The target is a phage-related protein from Paraburkholderia, possibly a single domain of it: MYKISNVKPLAFCGSALTDLKRFPEKTRNEAGRQLRRVQHGLDPHNWKPMNPVGPGVREIRIRDEHGAFRVLYAASIRNAIHVLHCFKKKTEKTAFTDLSLARQRYRAALIQEESEL

The starting binder is a nanobody of 126 residues: EVQLLESGGGEVQPGGSLRLSCAASGFTFSISEMSWYRQAPGKQREWVSTIDDSGNTDYAESVKGRFTISRDNAKNTLYLQMSSLRAEDTAVYYCAADRPEKIIPGFRIIEPAGYWGQGTLVTVKP

Backbone model:
Amino acid sequence: MYKISNVKPLAFCGSALTDLKRFPEKTRNEAGRQLRRVQHGLDPHNWKPMNPVGPGVREIRIRDEHGAFRVLYAASIRNAIHVLHCFKKKTEKTAFTDLSLARQRYRAALIQEESEL
Amino acid sequence: EVQLLESGGGEVQPGGSLRLSCAASGFTFSISEMSWYRQAPGKQREWVSTIDDSGNTDYAESVKGRFTISRDNAKNTLYLQMSSLRAEDTAVYYCAADRPEKIIPGFRIIEPAGYWGQGTLVTVKP
């Protein structure tokens, strides 16, 4: 694996990669495009802070003919963009279970980075 | 067999311009995300710019406003128009293509591109 000095890799937490693969094809393509922007140090085109999950956590927001989709990530944990959770919103409010899962994964990612110094 | 052949490198004065080309073959160019990278002597390779299959472009901060990436799908050719060149732009420039079979469709995990060109040297003289 070549190291590229100005680009961060993605690290998919838990089942996040599998969940992203289950998005409809066009939705998955758009999520990938937005995550590539984040890897390059850019902001996604449509995002908001998700402080309930943790400091520096953001929500990429995608809406298309298949519904409203969310990709939660943290760029503040060193050395990688941590993709915490990918899900389709079923109501206007984000479900408590989605927030809890993302929070659990955020904390696990922090512990792993601290133990590696 | 995938081939990427860069051309257009050379020596140029500070403030000058160059246009790099990358002729691609052996894969479906029109649906591929294409990138330019560069490597200065003694430094790690760095990403310069990317253009996706829909024509959306992104640039490294160090080249924004000076470099323009473009593609011609009819000619299977990727371009980099470089303007306002500076000494720090001196590097070997590489054309790169994503490998669909190694990258999940619709998004890319950054790792060495599956296919690289041989590079073309750009030297900005003092």
């Amino acid at each position: 694996m070549y190291k590229i000095s100005n680009v961060k890799p993605l690290a998919f937490c838990g089942s996040a990669l599998t969940d992203l693969k289950r998005f409809p094809e066009k939705t998955r393509n758009e999520a990938g495009r937005q995550l590539r922007r984040v890897q390059h140090g850019l902001d996604p085109h449509n995002w908001k802070p998700m402080n309930p999950v943790g400091p520096g956590v953001r929500e990429i927001r995608i809406r298309d003919e298949h519904g409203a989709f969310r990709v939660l990530y943290a760029a503040s944990i060193r050395n990688a963009i941590h993709v915490l959770h990918c899900f389709k919103k079923k109501t206007e409010k984000t479900a408590f279970t989605d927030l809890s899962l993302a929070r659990q994964r955020y904390r696990a990612a922090l512990i792993q980075e601290e133990s590696e110094l | 067999e995938v081939q990427l052949l860069e051309s257009g490198g050379g020596e140029v004065q500070p403030g000058g311009s160059l246009r790099l080309s990358c002729a691609a073959s052996g894969f479906t160019f029109s649906i591929s995300e294409m990138s330019w990278y560069r490597q200065a002597p003694g430094k790690q390779r760095e990403w310069v710019s990317t253009i996706d299959d829909s024509g959306n472009t992104d640039y490294a901060e160090s080249v924004k406003g000076r470099f323009t990436i473009s593609r011609d799908n009819a000619k299977n050719t990727l371009y980099l128009q470089m303007s306002s060149l500076r000494a720090e732009d001196t590097a070997v420039y590489y054309c790169a293509a994503d490998r669909p079979e190694k990258i999940i469709p619709g998004f890319r995990i950054i790792e060495p591109a599956g296919y690289w060109g041989q590079g073309t040297l750009v030297t900005v003289k003092p």

The site is mostly helical. One stretch of the target contributes L17, L20 and K21, and another runs from R28 to H40, including E30, R33, R36, R37 and Q39. Strand residues L10 and F12 and loop residues Y2 to V7, L42 and H45 complete the surface.

All structures and binding effects described here are computed predictions, and none is measured in a laboratory. Numbering is sequential along each chain, not by an antibody scheme.

## Mutant 1: P105D

We begin with P to D at position 105, in CDR3. The starting design has no reliable pose, so the proline has no assignable partners. Predicted affinity is lower. The mutant cannot be placed reliably either, so contacts offer no explanation. Proline stays.

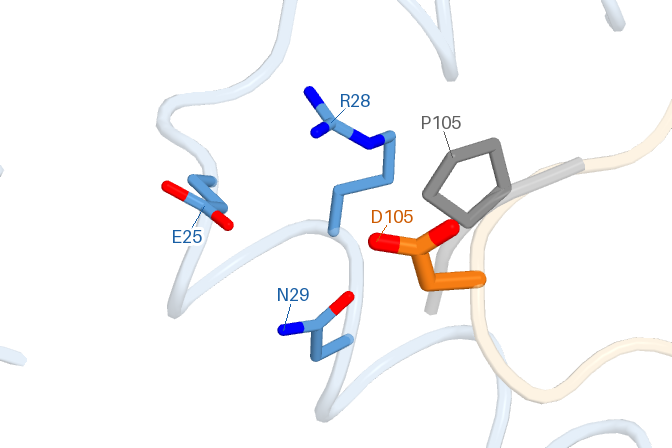
P105D near target E25, R28 and N29, with the old side chain in gray, the new one in orange and target residues in blue. Each close-up shows one of several predicted models, with close polar atoms joined by dashes; the discussion ignores those that don't recur across predictions.

## Mutant 2: E33D

Next is E to D at position 33, in CDR1, where the glutamate's partners are likewise unknown. The mutation is computed to be favorable and is carried forward. A defined pose emerges, in which binder D33 forms salt bridges with target R33 and R36 and lies against R36. Aspartate is one methylene shorter than glutamate, which may place its charge where both arginines can share it.

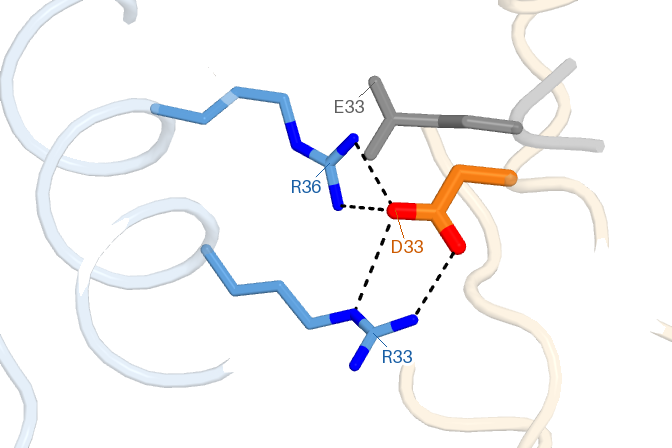
E33D with target R33 and R36.

## Mutant 3: T50G

T to G at position 50 changes a CDR2 residue that only grazes target R36 and H40. The result is a large predicted loss, and threonine is kept. The mutant has no dependable pose. Such light contacts hardly explain this, but glycine may loosen the strand that supports CDR2.

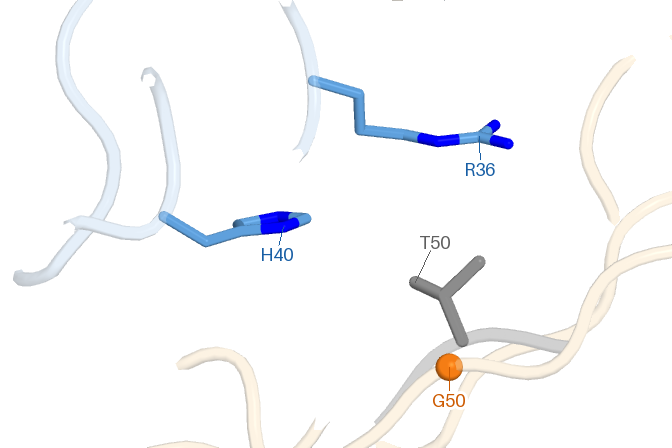
T50G with target R36 and H40.

## Mutant 4: D52F

D to F at position 52 replaces a CDR2 aspartate that rests against target R33 and forms a salt bridge with it. Predicted affinity is far lower, so D52 stays. The binder can no longer be placed with confidence. Phenylalanine cannot pair with the arginine's charge as a carboxylate does, and its ring may also crowd the interface.

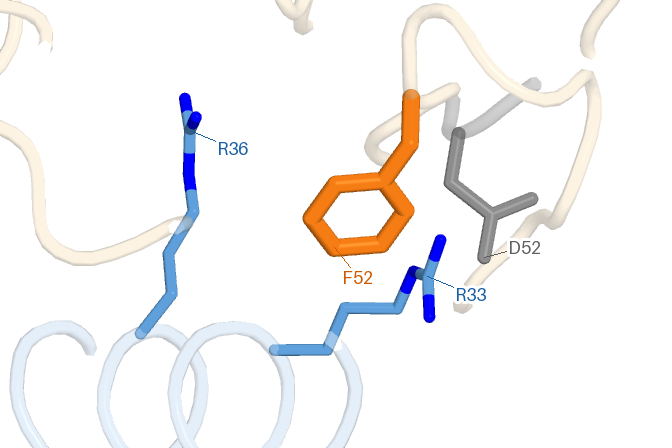
D52F with target R33 and R36.

## Mutant 5: G106Q

G to Q at position 106 adds a side chain where CDR3 brushes target R28 and N29. Predicted affinity is about the same, and glycine remains. The glutamine makes only a glancing contact with target F12, probably too little to matter.

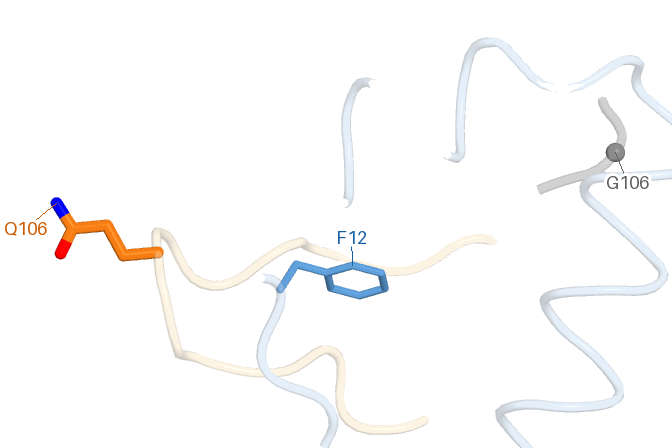
G106Q with target F12, the previous binder overlaid on the new pose.

## Mutant 6: I110V

I to V at position 110 trims a CDR3 residue in faint contact with target L10. The mutation is computed to be neutral and is not adopted. Valine just reaches target Q39. Elsewhere, binder I103 gains packing against target G32, while binder D52 loses its packing against target R33, and these changes may offset each other.

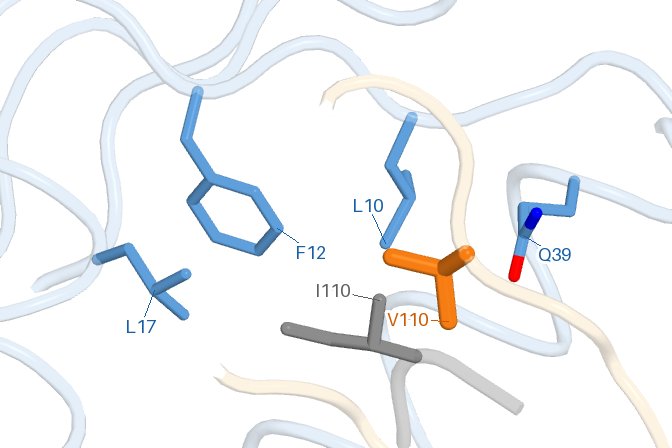
I110V with target L10, F12, L17 and Q39.

## Mutant 7: G106Y

G to Y at position 106 puts a ring on the residue that skims target R28 and N29. There is no clear predicted gain or loss, so glycine stays. Tyrosine touches target L17 and N29 only lightly, which suggests that it finds room but no pocket.

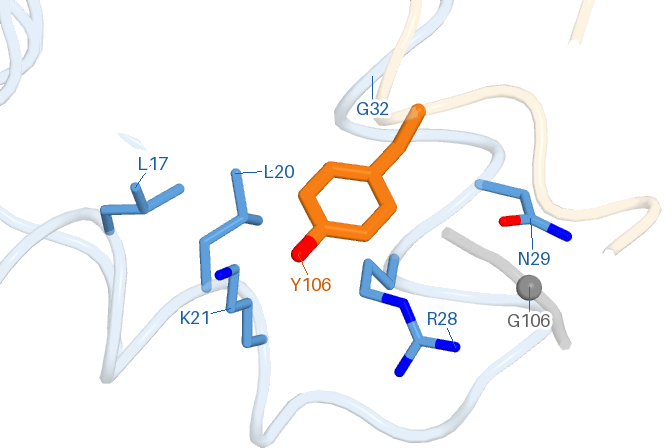
G106Y with target residues including L17, R28 and N29, the previous binder overlaid on the new pose.

## Mutant 8: D33R

D to R at position 33 reverses the charge of the residue bridging target R33 and R36. Predicted affinity decreases, and aspartate is retained. The binder takes a different pose, with its new arginine close to target R36. Trading two salt bridges for repulsion between like charges is the likely cost.

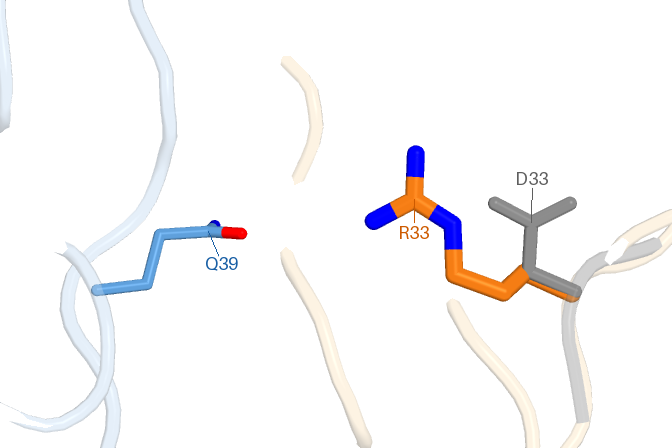
D33R with target Q39, the previous binder overlaid on the new pose.

## Mutant 9: G106H

G to H at position 106 again replaces the glycine lying loosely by target R28 and N29. Predicted affinity is essentially unchanged, and the best design so far stands. The pose shifts, histidine finds no consistent partner, and binder D52 stops packing against target R33. With three different side chains making little difference, this position appears tolerant.

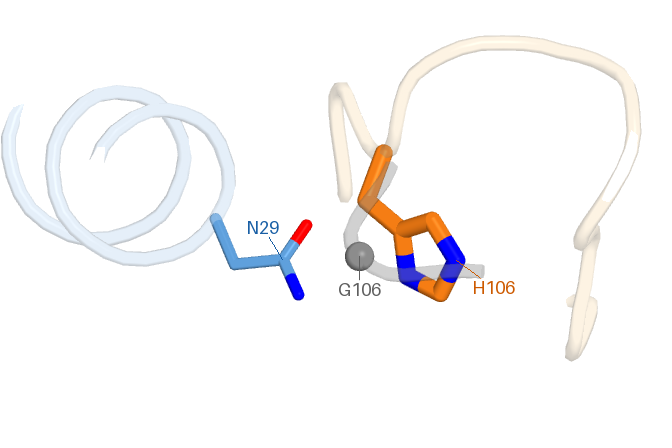
G106H with target N29, the previous binder overlaid on the new pose.

## Mutant 10: T50K

T to K at position 50 brings a long, positive side chain to where threonine lightly meets target R36 and H40. This is computed to be strongly unfavorable, and T50 stays. No reliable pose remains. Lysine may be too long or be repelled by target R36. Since glycine also gives a large predicted loss, threonine's compact, branched shape may be what matters.

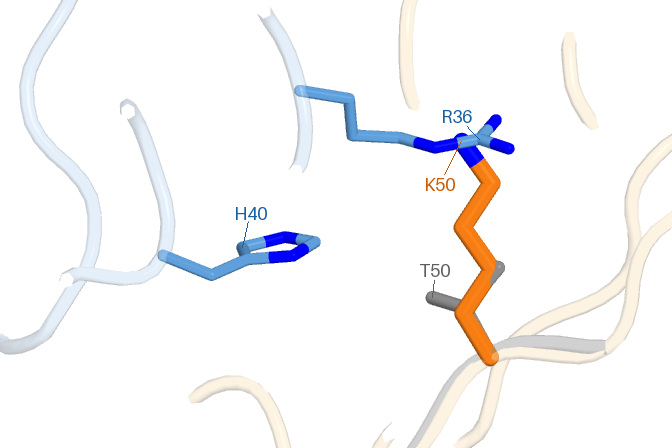
T50K with target R36 and H40, the mutant overlaid on the earlier design's pose.

## Mutant 11: N56R

N to R at position 56 changes a CDR2 residue with no persistent target contact. Predicted affinity increases, and the best design so far now carries D33 and R56. The arginine forms a salt bridge with target E30, although it also approaches the positive target R33. Its reach to an acidic partner apparently outweighs that repulsion.

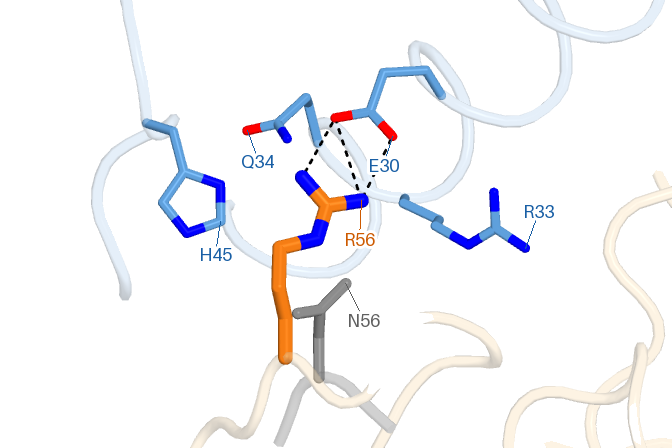
N56R with target E30, R33, Q34 and H45.

## Mutant 12: D58W

D to W at position 58 replaces a CDR2 aspartate that sits against target R37 and L42 and forms a salt bridge with R37. A large predicted loss follows, and D58 is kept. Tryptophan still contacts both residues and adds a hydrogen bond to target H40, while binder F107 gains packing against target L17. These additions seem unable to make up for the missing salt bridge.

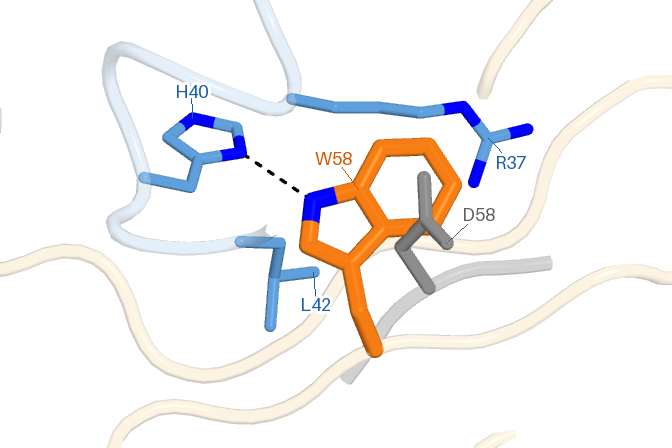
D58W with target R37, H40 and L42.

## Mutant 13: D98S

D to S at position 98 removes a CDR3 charge that pairs with target R36. Predicted affinity is lower, so aspartate stays. Serine only grazes that arginine, the pose shifts, and binder D52 loses its packing against target R33. The lost salt bridge is the simplest explanation, though the shift may contribute.

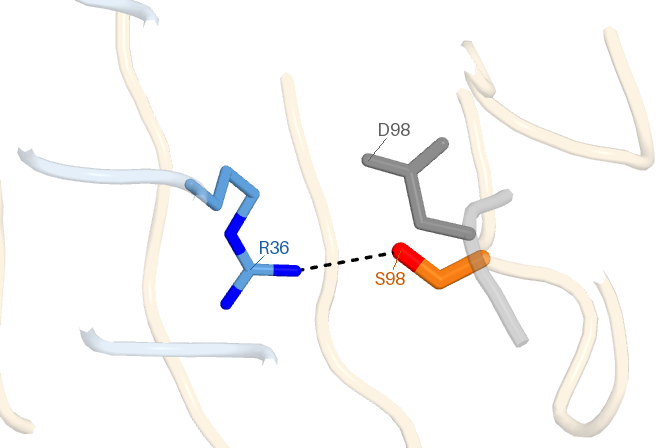
D98S with target R36.

## Mutant 14: I104M

I to M at position 104 alters a CDR3 residue that has no regular partner on the target. The computed effect is about neutral, and isoleucine remains. Methionine settles against target K21, but contact between two flexible side chains may be worth little.

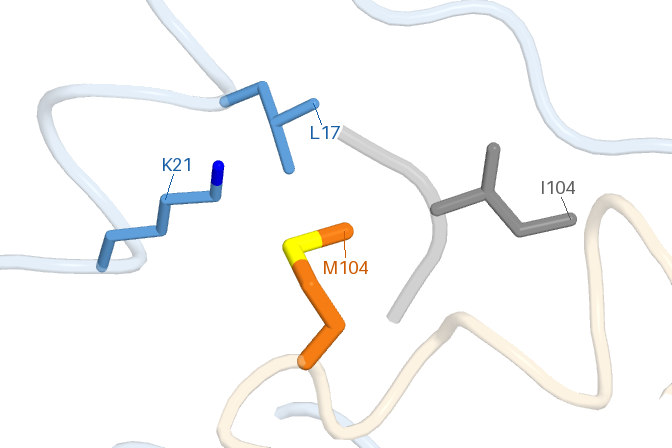
I104M with target L17 and K21, the previous binder overlaid on the new pose.

## Mutant 15: D98W

D to W at position 98 puts a large ring in place of the aspartate paired with target R36. The mutation is computed to be unfavorable and is dropped. Tryptophan lies against the arginine but cannot form a salt bridge. Small and large neutral replacements both give predicted losses, which points to charge as the useful feature in this pose.

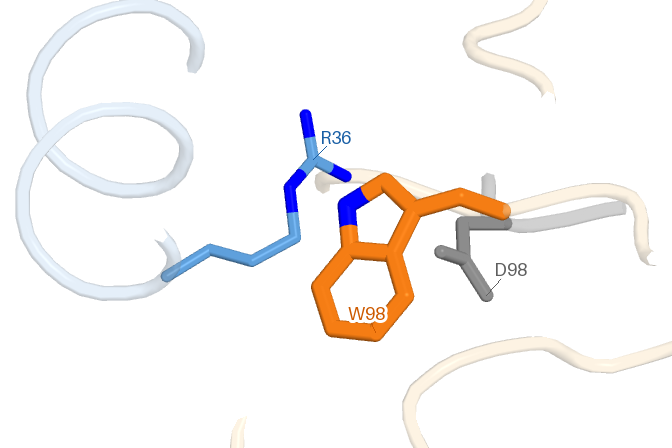
D98W with target R36.

## Mutant 16: D33E

D to E at position 33 restores the starting residue, now alongside binder R56, where aspartate bridges target R33 and R36. Predicted affinity decreases, and D33 stays. Glutamate keeps the packing and salt bridge with target R36 but loses the bridge to target R33. This supports the idea that length matters here as well as charge.

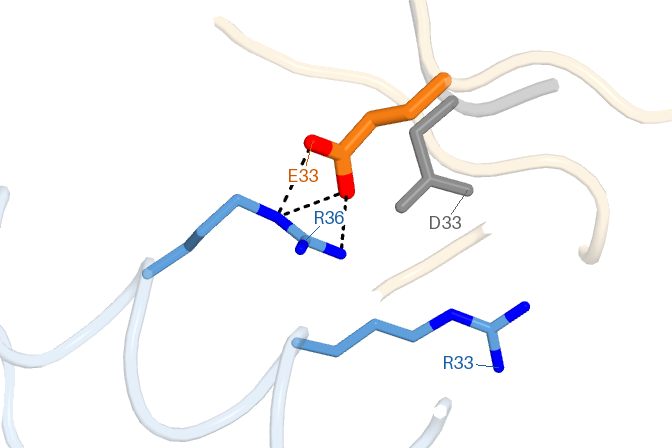
D33E with target R33 and R36.

## Mutant 17: R108Y

R to Y at position 108 replaces a CDR3 arginine in marginal contact with target P9 and L10. The result is a predicted gain, and Y108 joins D33 and R56 in the best design so far. In a shifted pose, tyrosine nestles against target V7, R36, Q39 and H40, with a hydrogen bond to H40 and a backbone hydrogen bond to Q39. Binder I103 gains a backbone hydrogen bond to target R28, and binder I104 now rests on target L20 and K21. The ring probably helps seat the whole loop, and removing a positive charge near a basic surface may also help.

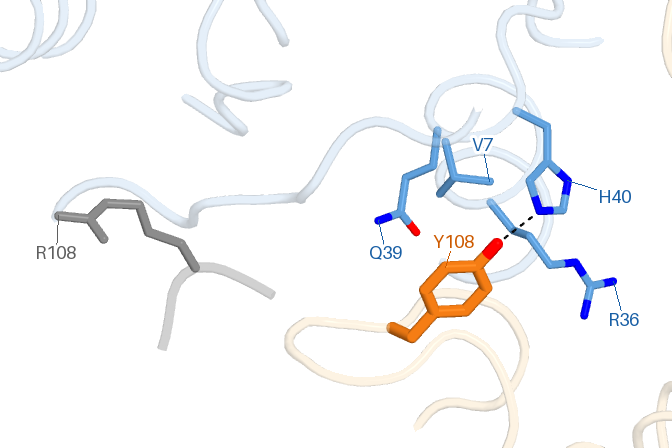
R108Y with target V7, R36, Q39 and H40, the previous binder overlaid on the new pose.

## Mutant 18: D58Y

D to Y at position 58 replaces the aspartate that contacts target L42 and pairs with target R37. Predicted affinity is far lower, and aspartate stays. Tyrosine preserves the packing against both but not the salt bridge. The pose shifts, and binder D98 regains a salt bridge to target R36 that the best design so far lacks. Meanwhile, binder D52 and I104 lose packing against target R33 and L20 respectively, and binder I103 loses its hydrogen bond to target R28. As with tryptophan, lost charge, added bulk or both could be responsible.

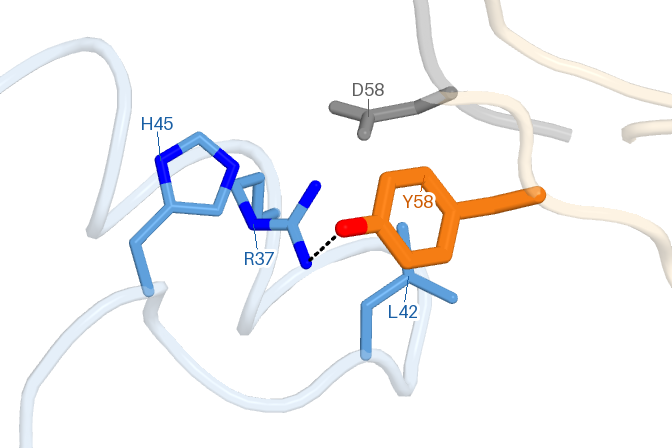
D58Y with target R37, L42 and H45.

## The final design and what the target wants

The best design overall carries E33D, N56R and R108Y: EVQLLESGGGEVQPGGSLRLSCAASGFTFSISDMSWYRQAPGKQREWVSTIDDSGRTDYAESVKGRFTISRDNAKNTLYLQMSSLRAEDTAVYYCAADRPEKIIPGFYIIEPAGYWGQGTLVTVKP

Its predicted affinity is far higher than that of the starting design, and its interface is modelled with moderate confidence.

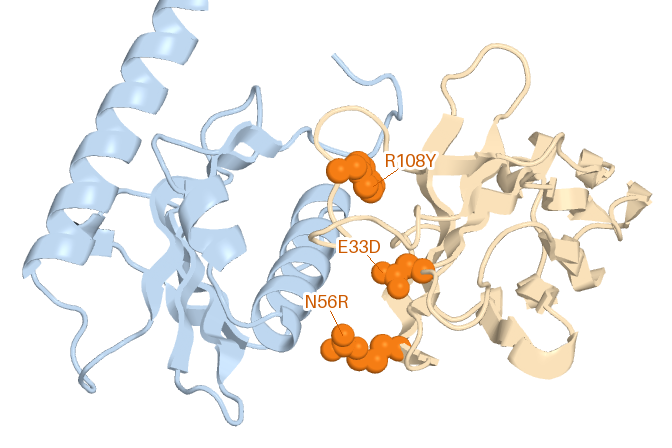
The final complex, with the target in pale blue, the binder in pale orange and the mutated side chains as orange spheres.

The predictions favor short acidic side chains facing the target's helical arginines. Binder D33 bridges target R33 and R36, and binder D58 pairs with target R37. In the final pose, target R33 also forms a salt bridge with binder D53 and packs against binder D52. Aspartate is favored at binder position 98 too, although its salt bridge is absent from the final model. A positive side chain is favored at position 56, where it can reach target E30.

In CDR3, the predictions favor tyrosine at position 108, combining packing with hydrogen bonds. Beside it, binder F107 lies against target L10, F12, G32, L35 and R36, while framework residues Y37, R45 and W47 meet the target's I4 to N6 loop. No mutant tests these four residues. The substitutions tried at binder positions 104, 106 and 110, all before Y108 is introduced, make little predicted difference.

The changes to avoid, by these predictions, are aromatic rings in place of the aspartates at binder positions 52, 58 and 98, a longer or positive side chain at position 33, an aspartate at position 105, and glycine or lysine in place of T50.